# Designing an antibody against a Helicobacter HP0268 domain-containing protein

Target sequence: MELKLAKKELEDEQQTISLKEIQNQVETNGSATFYLDNDNPIKDIQKMRATLDKNLKSVHLNELRYGIDKNSFLYELHIINY

Starting antibody Fv, numbered sequentially along each chain: VH: QVQLVQSGAEVKKPGSSVKVSCKASGGTYSNNIISWVRQAPGQGLEWMGWILLVFKFRNYAQKFQGRVIITADESSNTAYMELNSLKSEDTAVYYCAKKPNSPSSSYFVNSDRFTLIWGQGTMVTVSS VL: DIVLTQTPLSLPVSLGDQASISCRSSQSLEDDKGYLQLHWYLQKPGQSPKLLIYKAGNLDSGVPDRFSGSGSGTDFTLKISRVEAEDLGVYFCSQLFSRGRYTFGAGTKLELK

Folding the sequences together gives this model.
Amino acid sequence: MELKLAKKELEDEQQTISLKEIQNQVETNGSATFYLDNDNPIKDIQKMRATLDKNLKSVHLNELRYGIDKNSFLYELHIINY
Amino acid sequence: QVQLVQSGAEVKKPGSSVKVSCKASGGTYSNNIISWVRQAPGQGLEWMGWILLVFKFRNYAQKFQGRVIITADESSNTAYMELNSLKSEDTAVYYCAKKPNSPSSSYFVNSDRFTLIWGQGTMVTVSS
Amino acid sequence: DIVLTQTPLSLPVSLGDQASISCRSSQSLEDDKGYLQLHWYLQKPGQSPKLLIYKAGNLDSGVPDRFSGSGSGTDFTLKISRVEAEDLGVYFCSQLFSRGRYTFGAGTKLELK
């Protein structure tokens, strides 16, 4: 499953990260933080969360909001697995 | 108590660039957004853009897209605004501003607090 | 972007007068919790803006109770019951609703007649 990474600027080219790469980085480093775009379908976010919760010790998913409207946010995915 | 301290006044020639710094002191959280707003003499406030410090996510006003570069050094809690290709109409006081610090770690921006704390301002004069 | 229209742009007063300043938004500023996300700043001569009223009607700490704010949806009012010399300056309304993009009213200059 591919997840859209948050952009550093709204006009940047969309990049992705696989769920496998997320798990590999956490396994390698013991912890990791990822920023995901708000444009990921909610069903993909839910599936990602369920898979990570099953396989890893501590998974924290939060919205970092920068405006009041519903689309003005980024996902912050913080994982601790040590 | 958070304070924003900006770099000193600058006099620039047309066509040059200026880089203004803004240091946050008195406590900081990784989720801070630093905004830049300018005010020409006798004029209103004009939002230029901001940076989310922890991720260095940038949002620029369309008027300044391509001319403004907002950067940050999270380790020193300092943000920078660089404005290129200066013109006389860029003569203004440049303010940095941020939201008050939140004790909550994960949600930086919530519906309860969208007010700004302002730096002291940096006068930039563009003249030949 | 959300346009904030302030009226009047200049408000000449005598000390002791009541003053009333309007800010109209091009879109509703009511959030999902029912809060009105419009804020008022005062900029005294030679100073940076300082928060006066947040979320339409809440006075910031240390702001005298002669100040009040009210509003609904798109229409907002700041009032001063008795203008004092320290109240002179430029009043700005502001919002941060859509896509994290700040906008400000053009300002209302409260000045002596």
């Amino acid at each position: 499953m591919e997840l859209k990474l948050a952009k550093k600027e709204l006009e940047d080219e969309q990049q992705t990260i696989s769920l496998k790469e997320i798990q590999n980085q956490v396994e390698t480093n013991g912890s990791a933080t990822f920023y995901l775009d708000n444009d990921n379908p909610i069903k993909d976010i839910q599936k990602m969360r369920a898979t990570l919760d099953k396989n890893l010790k501590s998974v924290h998913l939060n919205e970092l909001r920068y405006g009041i409207d519903k689309n003005s946010f980024l996902y912050e995915l913080h994982i601790i697995n040590y | 108590q958070v304070q924003l301290v900006q770099s000193g006044a600058e006099v620039k020639k047309p066509g040059s660039s200026v880089k203004v710094s803004c240091k946050a002191s008195g406590g900081t959280y990784s989720n801070n957004i630093i905004s830049w707003v300018r005010q020409a003499p006798g004029q209103g406030l004009e939002w230029m853009g901001w940076i989310l410090l922890v991720f260095k996510f940038r949002n620029y006003a369309q008027k300044f897209q391509g001319r403004v570069i907002i950067t940050a050094d999270e380790s020193s809690n300092t943000a920078y605004m660089e404005l290129n290709s200066l013109k006389s109409e860029d003569t203004a006081v440049y303010y940095c501003a941020k939201k008050p610090n939140s004790p909550s770690s994960s949600y930086f921006v919530n519906s309860d607090r969208f007010t700004l704390i302002w730096g002291q301002g940096t006068m930039v004069t563009v003249s030949s | 972007d959300i346009v904030l229209t302030q009226t009047p742009l200049s408000l000449p007063v005598s000390l002791g007068d009541q003053a009333s300043i309007s800010c109209r938004s091009s879109q509703s500023l009511e959030d999902d919790k029912g809060y009105l996300q419009l804020h008022w700043y005062l900029q005294k001569p030679g100073q940076s803006p300082k928060l006066l009223i947040y979320k339409a009607g809440n006075l910031d700490s240390g702001v005298p109770d002669r100040f009040s704010g009210s509003g609904s949806g798109t229409d907002f009012t700041l009032k001063i019951s008795r203008v004092e010399a320290e109240d002179l300056g430029v009043y700005f309304c502001s919002q941060l609703f859509s896509r994290g993009r700040y906008t400000f009213g053009a300002g209302t200059k409260l000045e002596l007649k």

Every structure and binding outcome here is a computational prediction, not a measurement.

## The heavy-chain and light-chain loops

Would heavy-chain W50->V + F57->D + V109->Y with light-chain R99->N tighten or loosen the grip? W50 and F57 touch target Y66, F57 also meets target K8, E9 and L10, and V109 touches target R65. R99 makes backbone hydrogen bonds to target D69 and S72.

Loosen it greatly, the prediction says. No reliable pose emerges, though losing aromatic cover over target Y66 may contribute.

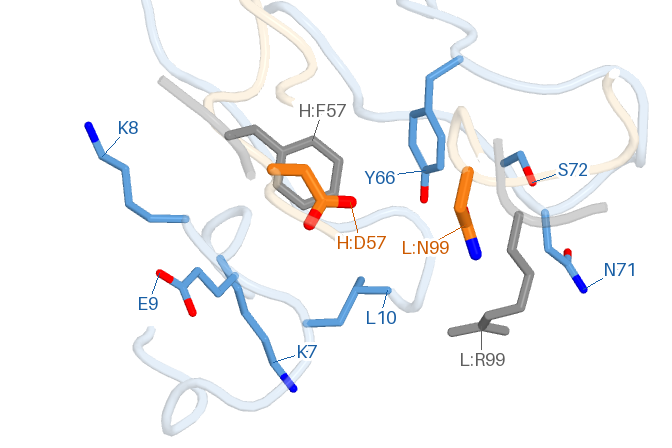
Heavy-chain F57->D and light-chain R99->N overlaid on the earlier pose near target Y66 and S72, with old side chains gray, new ones orange and target residues blue. Each close-up shows one of several predicted models, with close polar atoms joined by dashes; the description keeps to bonds found in a majority of the models.

Does binding go up, down or stay flat with heavy-chain N31->G + L52->S and light-chain R99->N? N31 has no steady contact, L52 grazes target L74, and R99 bonds as before.

Far down, as modelled. The pose is uncertain, and R99->N, though shared with the previous trial, is never isolated.

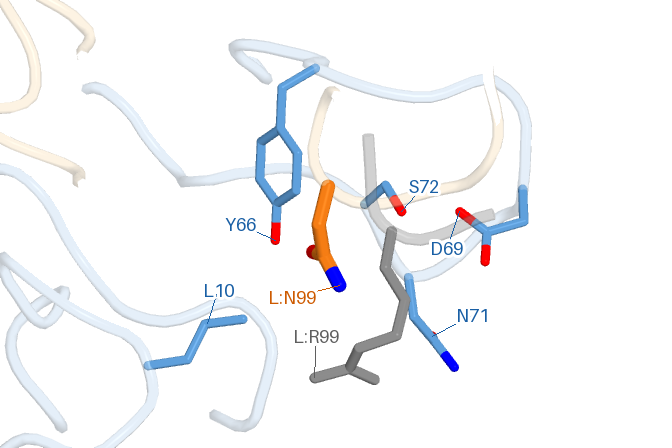
Light-chain R99->N overlaid on the earlier pose near target D69 and S72.

Would heavy-chain R58->E + S106->I + V109->E outcompete the starting design? R58 pairs backbones with target K8 and touches target E9, while S106 and V109 meet target N62 and R65.

No, it is predicted to lose badly. Without a dependable pose, repulsion between E58 and target E9 is only a guess.

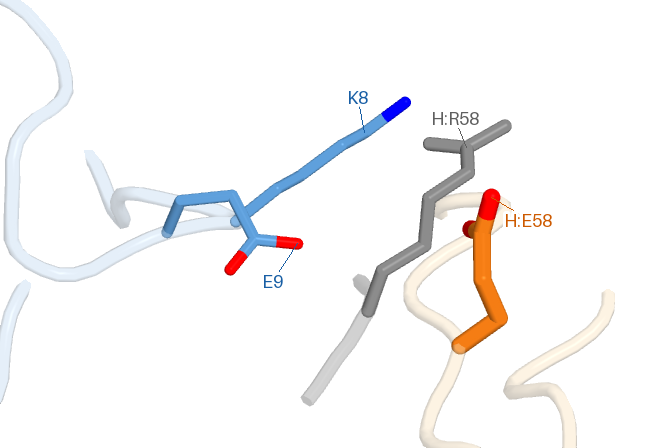
Heavy-chain R58->E beside target K8 and E9.

Would heavy-chain F57->R + S104->T + Y107->G with light-chain Q37->Y tighten or loosen the grip? F57 spans target K8 to L10 and Y66, S104 has no regular partner, Y107 touches target E63, and Q37 target I68.

Loosen it, in the prediction. The pose shifts: R57 hydrogen-bonds to target Y66 and the K7 backbone, Y37 keeps target I68, and G107 loses contact. The new bonds may not repay the lost aromatic packing.

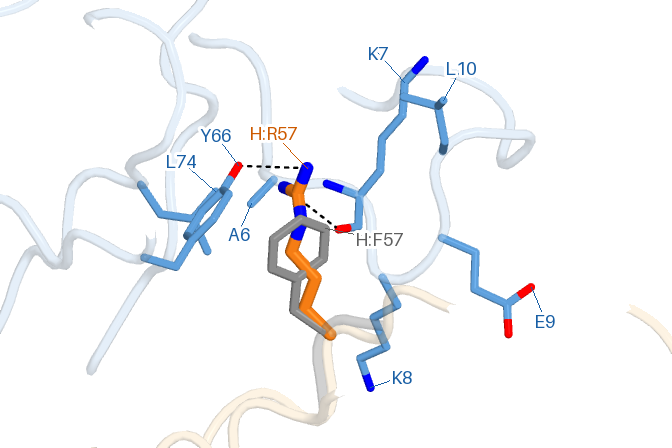
Heavy-chain F57->R near target K7, K8 and Y66.

Up, down or flat for heavy-chain F55->E + R58->L + F114->L with light-chain R99->Y? F55 nestles against target A6, K7, K8 and Y35, and F114 against target G67 and I68. R58 and R99 make their backbone bonds.

Predicted binding goes far down, with no trustworthy pose. Putting a charge in F55's niche could be one cost.

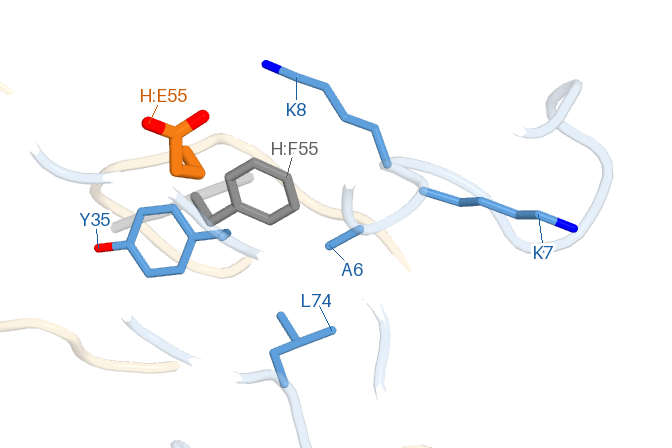
Heavy-chain F55->E near target K8 and Y35.

## The edges of the interface

Would heavy-chain V109->N alone, replacing the valine against target R65, outcompete the starting design?

Yes, it is predicted to, and it becomes the best design so far. N109 makes no steady contact, so the contacts don't explain the gain.

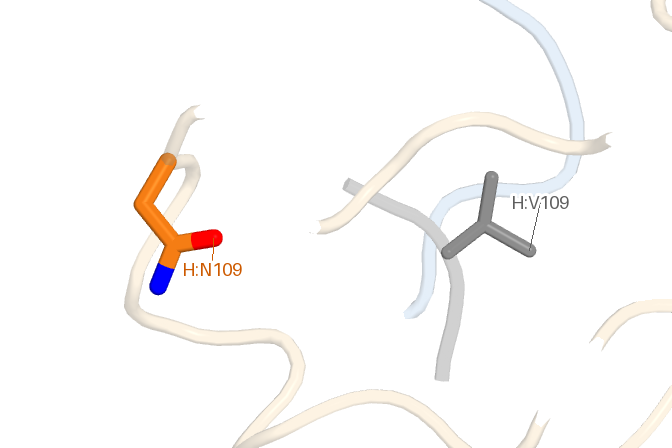
Heavy-chain V109->N, with the old binder overlaid on the new pose and no target residue close enough to draw.

Would adding heavy-chain K56->G + N110->E and light-chain K33->Y + G100->N tighten or loosen the grip? K56 brushes target K8, G100 skims target Y66, G67 and S72, and the others lack steady contacts.

Tighten it, as computed, and all four carry forward. N100 hydrogen-bonds to the backbone of target Y66, and heavy-chain R58 gains a salt bridge with target E9. These may outweigh what is lost: heavy-chain F57 and F114 packing against target E9 and I68, respectively, and light-chain F97's backbone bond to target I68. No single mutation can take the credit.

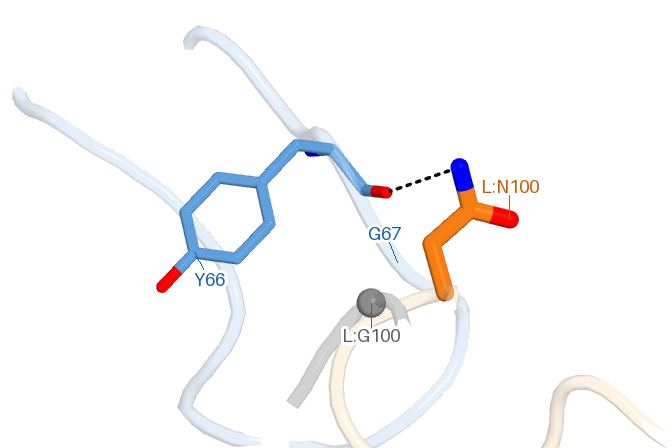
Light-chain G100->N beside target Y66 and G67.

## Around target K8, Y35 and Y66

Up, down or flat for heavy-chain F55->G + F57->L with light-chain D31->S? F55 sits in its niche, F57 lies against target K8 and Y66, and both now reach target L74. D31 has no lasting contact.

Far down, by prediction, and the pose is unresolved. Removing both rings may strip away too much nonpolar surface.

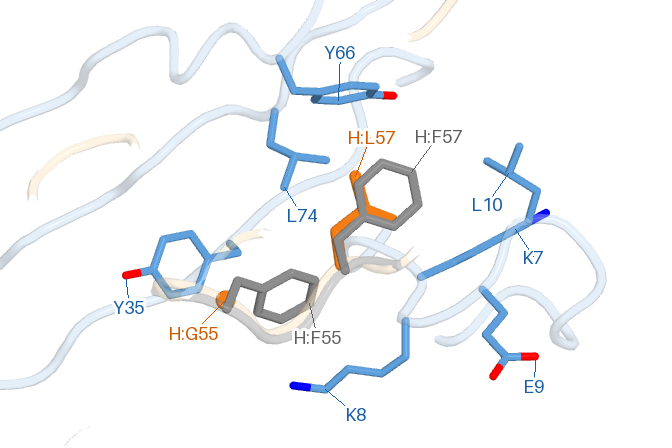
Heavy-chain F55->G + F57->L near target K8, Y35 and Y66.

Would heavy-chain F55->T + G56->A + F57->Q outcompete the best design so far? It replaces the same rings and the glycine between them, which grazes target K8.

No, it is expected to lose. A56 meets target K8 and Q57 keeps target K8 and Y66, but T55 holds only target Y35, and heavy-chain L52 leaves target L64. Threonine may be too small here.

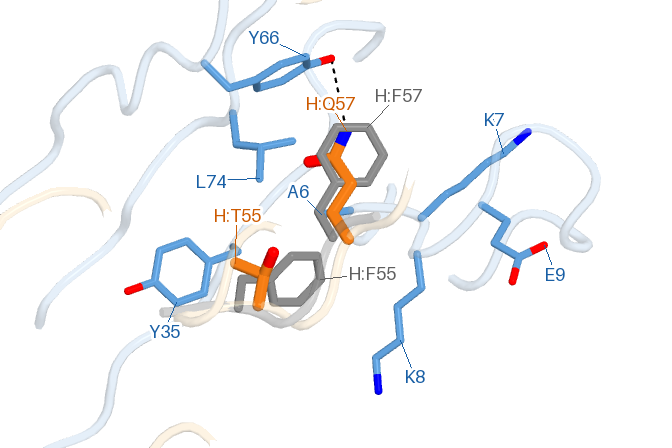
Heavy-chain F55->T + F57->Q near target K8, Y35 and Y66.

Would heavy-chain S30->D + W50->Q + F57->M with light-chain Q37->Y tighten or loosen the grip? S30 has no steady partner, W50 and F57 share target Y66, and Q37 touches target I68.

Loosen it sharply, as modelled. M57 keeps target K8 and Y66 and Y37 keeps target I68, but Q50 scarcely reaches target Y66. Heavy-chain R58 loses packing with target E9, and light-chain R99 its bond to target D69. Gains elsewhere, including a salt bridge from light-chain D32 to target K70, apparently cannot compensate.

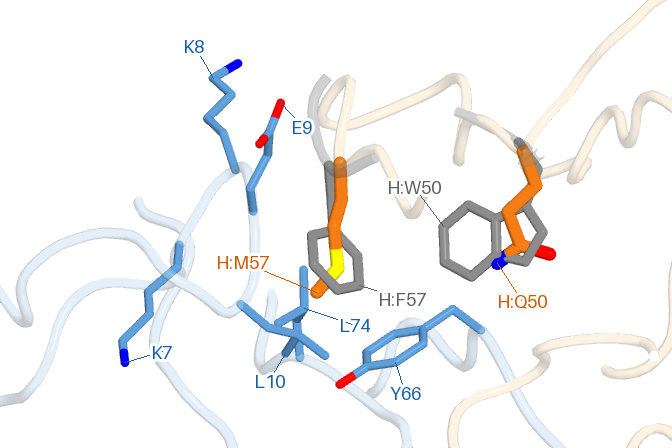
Heavy-chain W50->Q + F57->M near target K8 and Y66.

## The light chain at target I68

Up, down or flat for light-chain F97->Y, where the phenylalanine now only brushes target I68 and D69?

Flat, in the prediction, so F97 stays. Y97 settles against target I68, a contact that seems to add little.

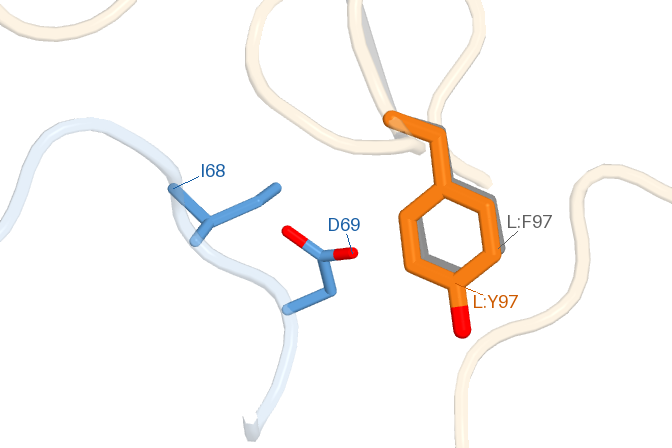
Light-chain F97->Y beside target I68 and D69.

## Heavy-chain CDR2 and its neighbours

Would heavy-chain F57->L + S104->P + S105->N outcompete the best design so far? F57 touches target K8, Y66 and L74, while neither serine has a steady contact.

Yes, it is predicted to win, and all three carry forward. L57 keeps target K8 and Y66, suggesting that a ring is unnecessary here. Its earlier loss came alongside other mutations, including heavy-chain F55->G. P104 and N105 gain no contacts, leaving the improvement unexplained.

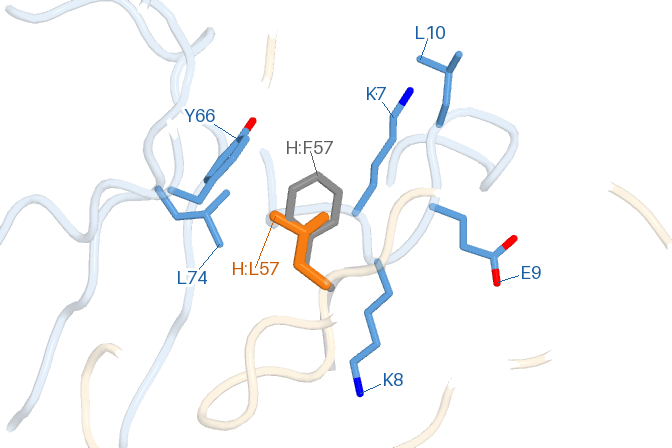
Heavy-chain F57->L near target K8, Y66 and L74.

Would heavy-chain F55->A tighten or loosen the grip? F55 touches target A6, K7, K8, Y35 and L74, and makes a backbone hydrogen bond to target K8.

Loosen it, as computed. A55 keeps that bond but packs only against target Y35, which heavy-chain V54 now touches too. This lone mutation suggests that the ring's broad packing matters.

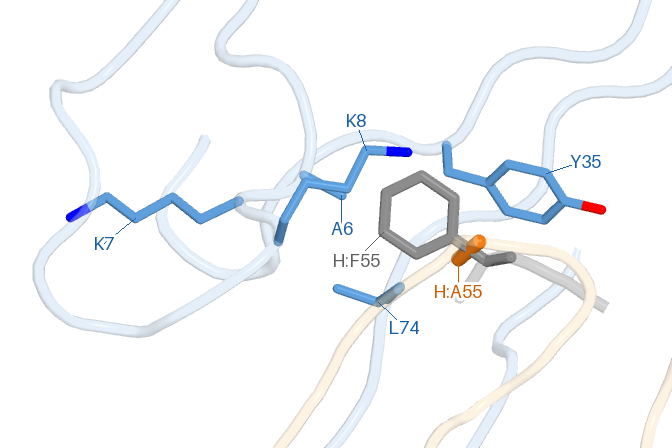
Heavy-chain F55->A near target K8, Y35 and L74.

Up, down or flat for heavy-chain I33->V + F55->A + F108->P? I33 touches target Y66, F55 fills its niche, and F108 has no consistent contact.

Down, the prediction says. V33 still meets target Y66 and P108 gains nothing, while A55 sheds the same packing as before, the likely cause.

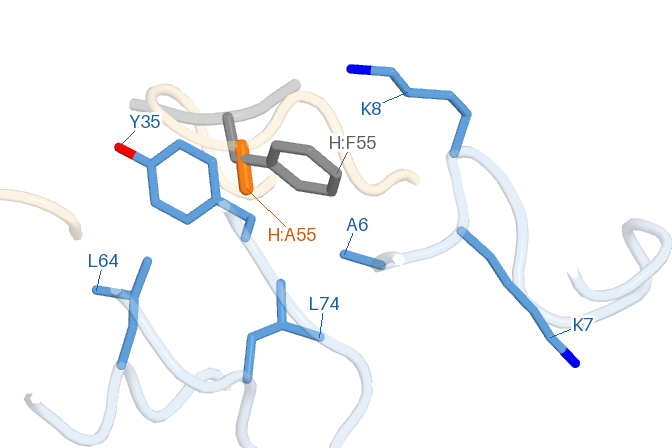
Heavy-chain F55->A near target Y35, L64 and L74.

Would heavy-chain L57->I + R58->Q + F114->W outcompete the best design so far? L57 touches target K8 and Y66, R58 has its backbone bond to target K8 and salt bridge to target E9, and F114 now lacks steady contact.

No, it is predicted to lose heavily. I57 meets target Y66 and L74, and W114 covers target Y66 to I68. However, Q58 hardly reaches its partners, and light-chain R99 loses its bond to target D69. Extra packing probably cannot replace those polar anchors.

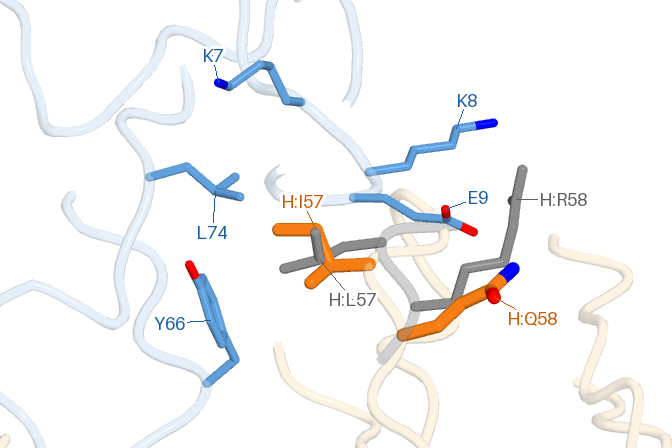
Heavy-chain L57->I + R58->Q near target K8, E9 and Y66.

## The whole interface

The best design overall, predicted to bind far better than the start, carries heavy-chain K56->G + F57->L + S104->P + S105->N + V109->N + N110->E and light-chain K33->Y + G100->N.

Its sequence: VH: QVQLVQSGAEVKKPGSSVKVSCKASGGTYSNNIISWVRQAPGQGLEWMGWILLVFGLRNYAQKFQGRVIITADESSNTAYMELNSLKSEDTAVYYCAKKPNSPPNSYFNESDRFTLIWGQGTMVTVSS VL: DIVLTQTPLSLPVSLGDQASISCRSSQSLEDDYGYLQLHWYLQKPGQSPKLLIYKAGNLDSGVPDRFSGSGSGTDFTLKISRVEAEDLGVYFCSQLFSRNRYTFGAGTKLELK

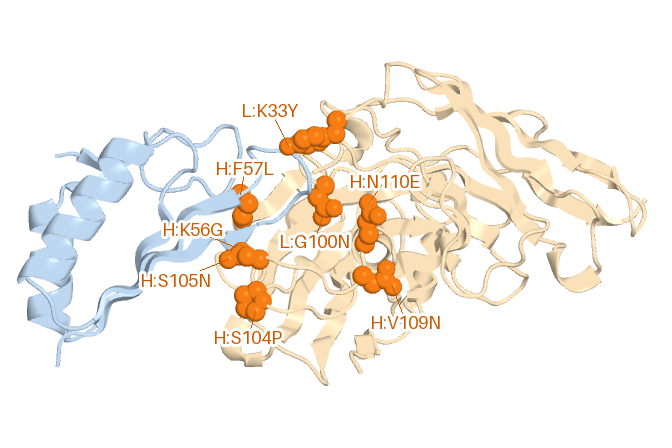
The final complex, with the target pale blue, the binder pale orange and changed side chains as orange spheres.

The predictions favor an interface built on heavy-chain CDR2: an aromatic ring at 55 against target A6 to K8, Y35 and L74, a nonpolar side chain such as leucine at 57, and arginine at 58 to pair with target E9. Heavy-chain I33 and W50 give target Y66 nonpolar cover, while heavy-chain N31 and L52 meet target L64. Light-chain Q37 and R99 hold target I68 and D69. At heavy-chain 109, asparagine is favored over valine.

The predictions argue against shrinking heavy-chain F55. Less certainly, since those mutations came in groups, they also argue against replacing heavy-chain W50, heavy-chain R58 or light-chain R99, and against trading polar anchors for extra packing.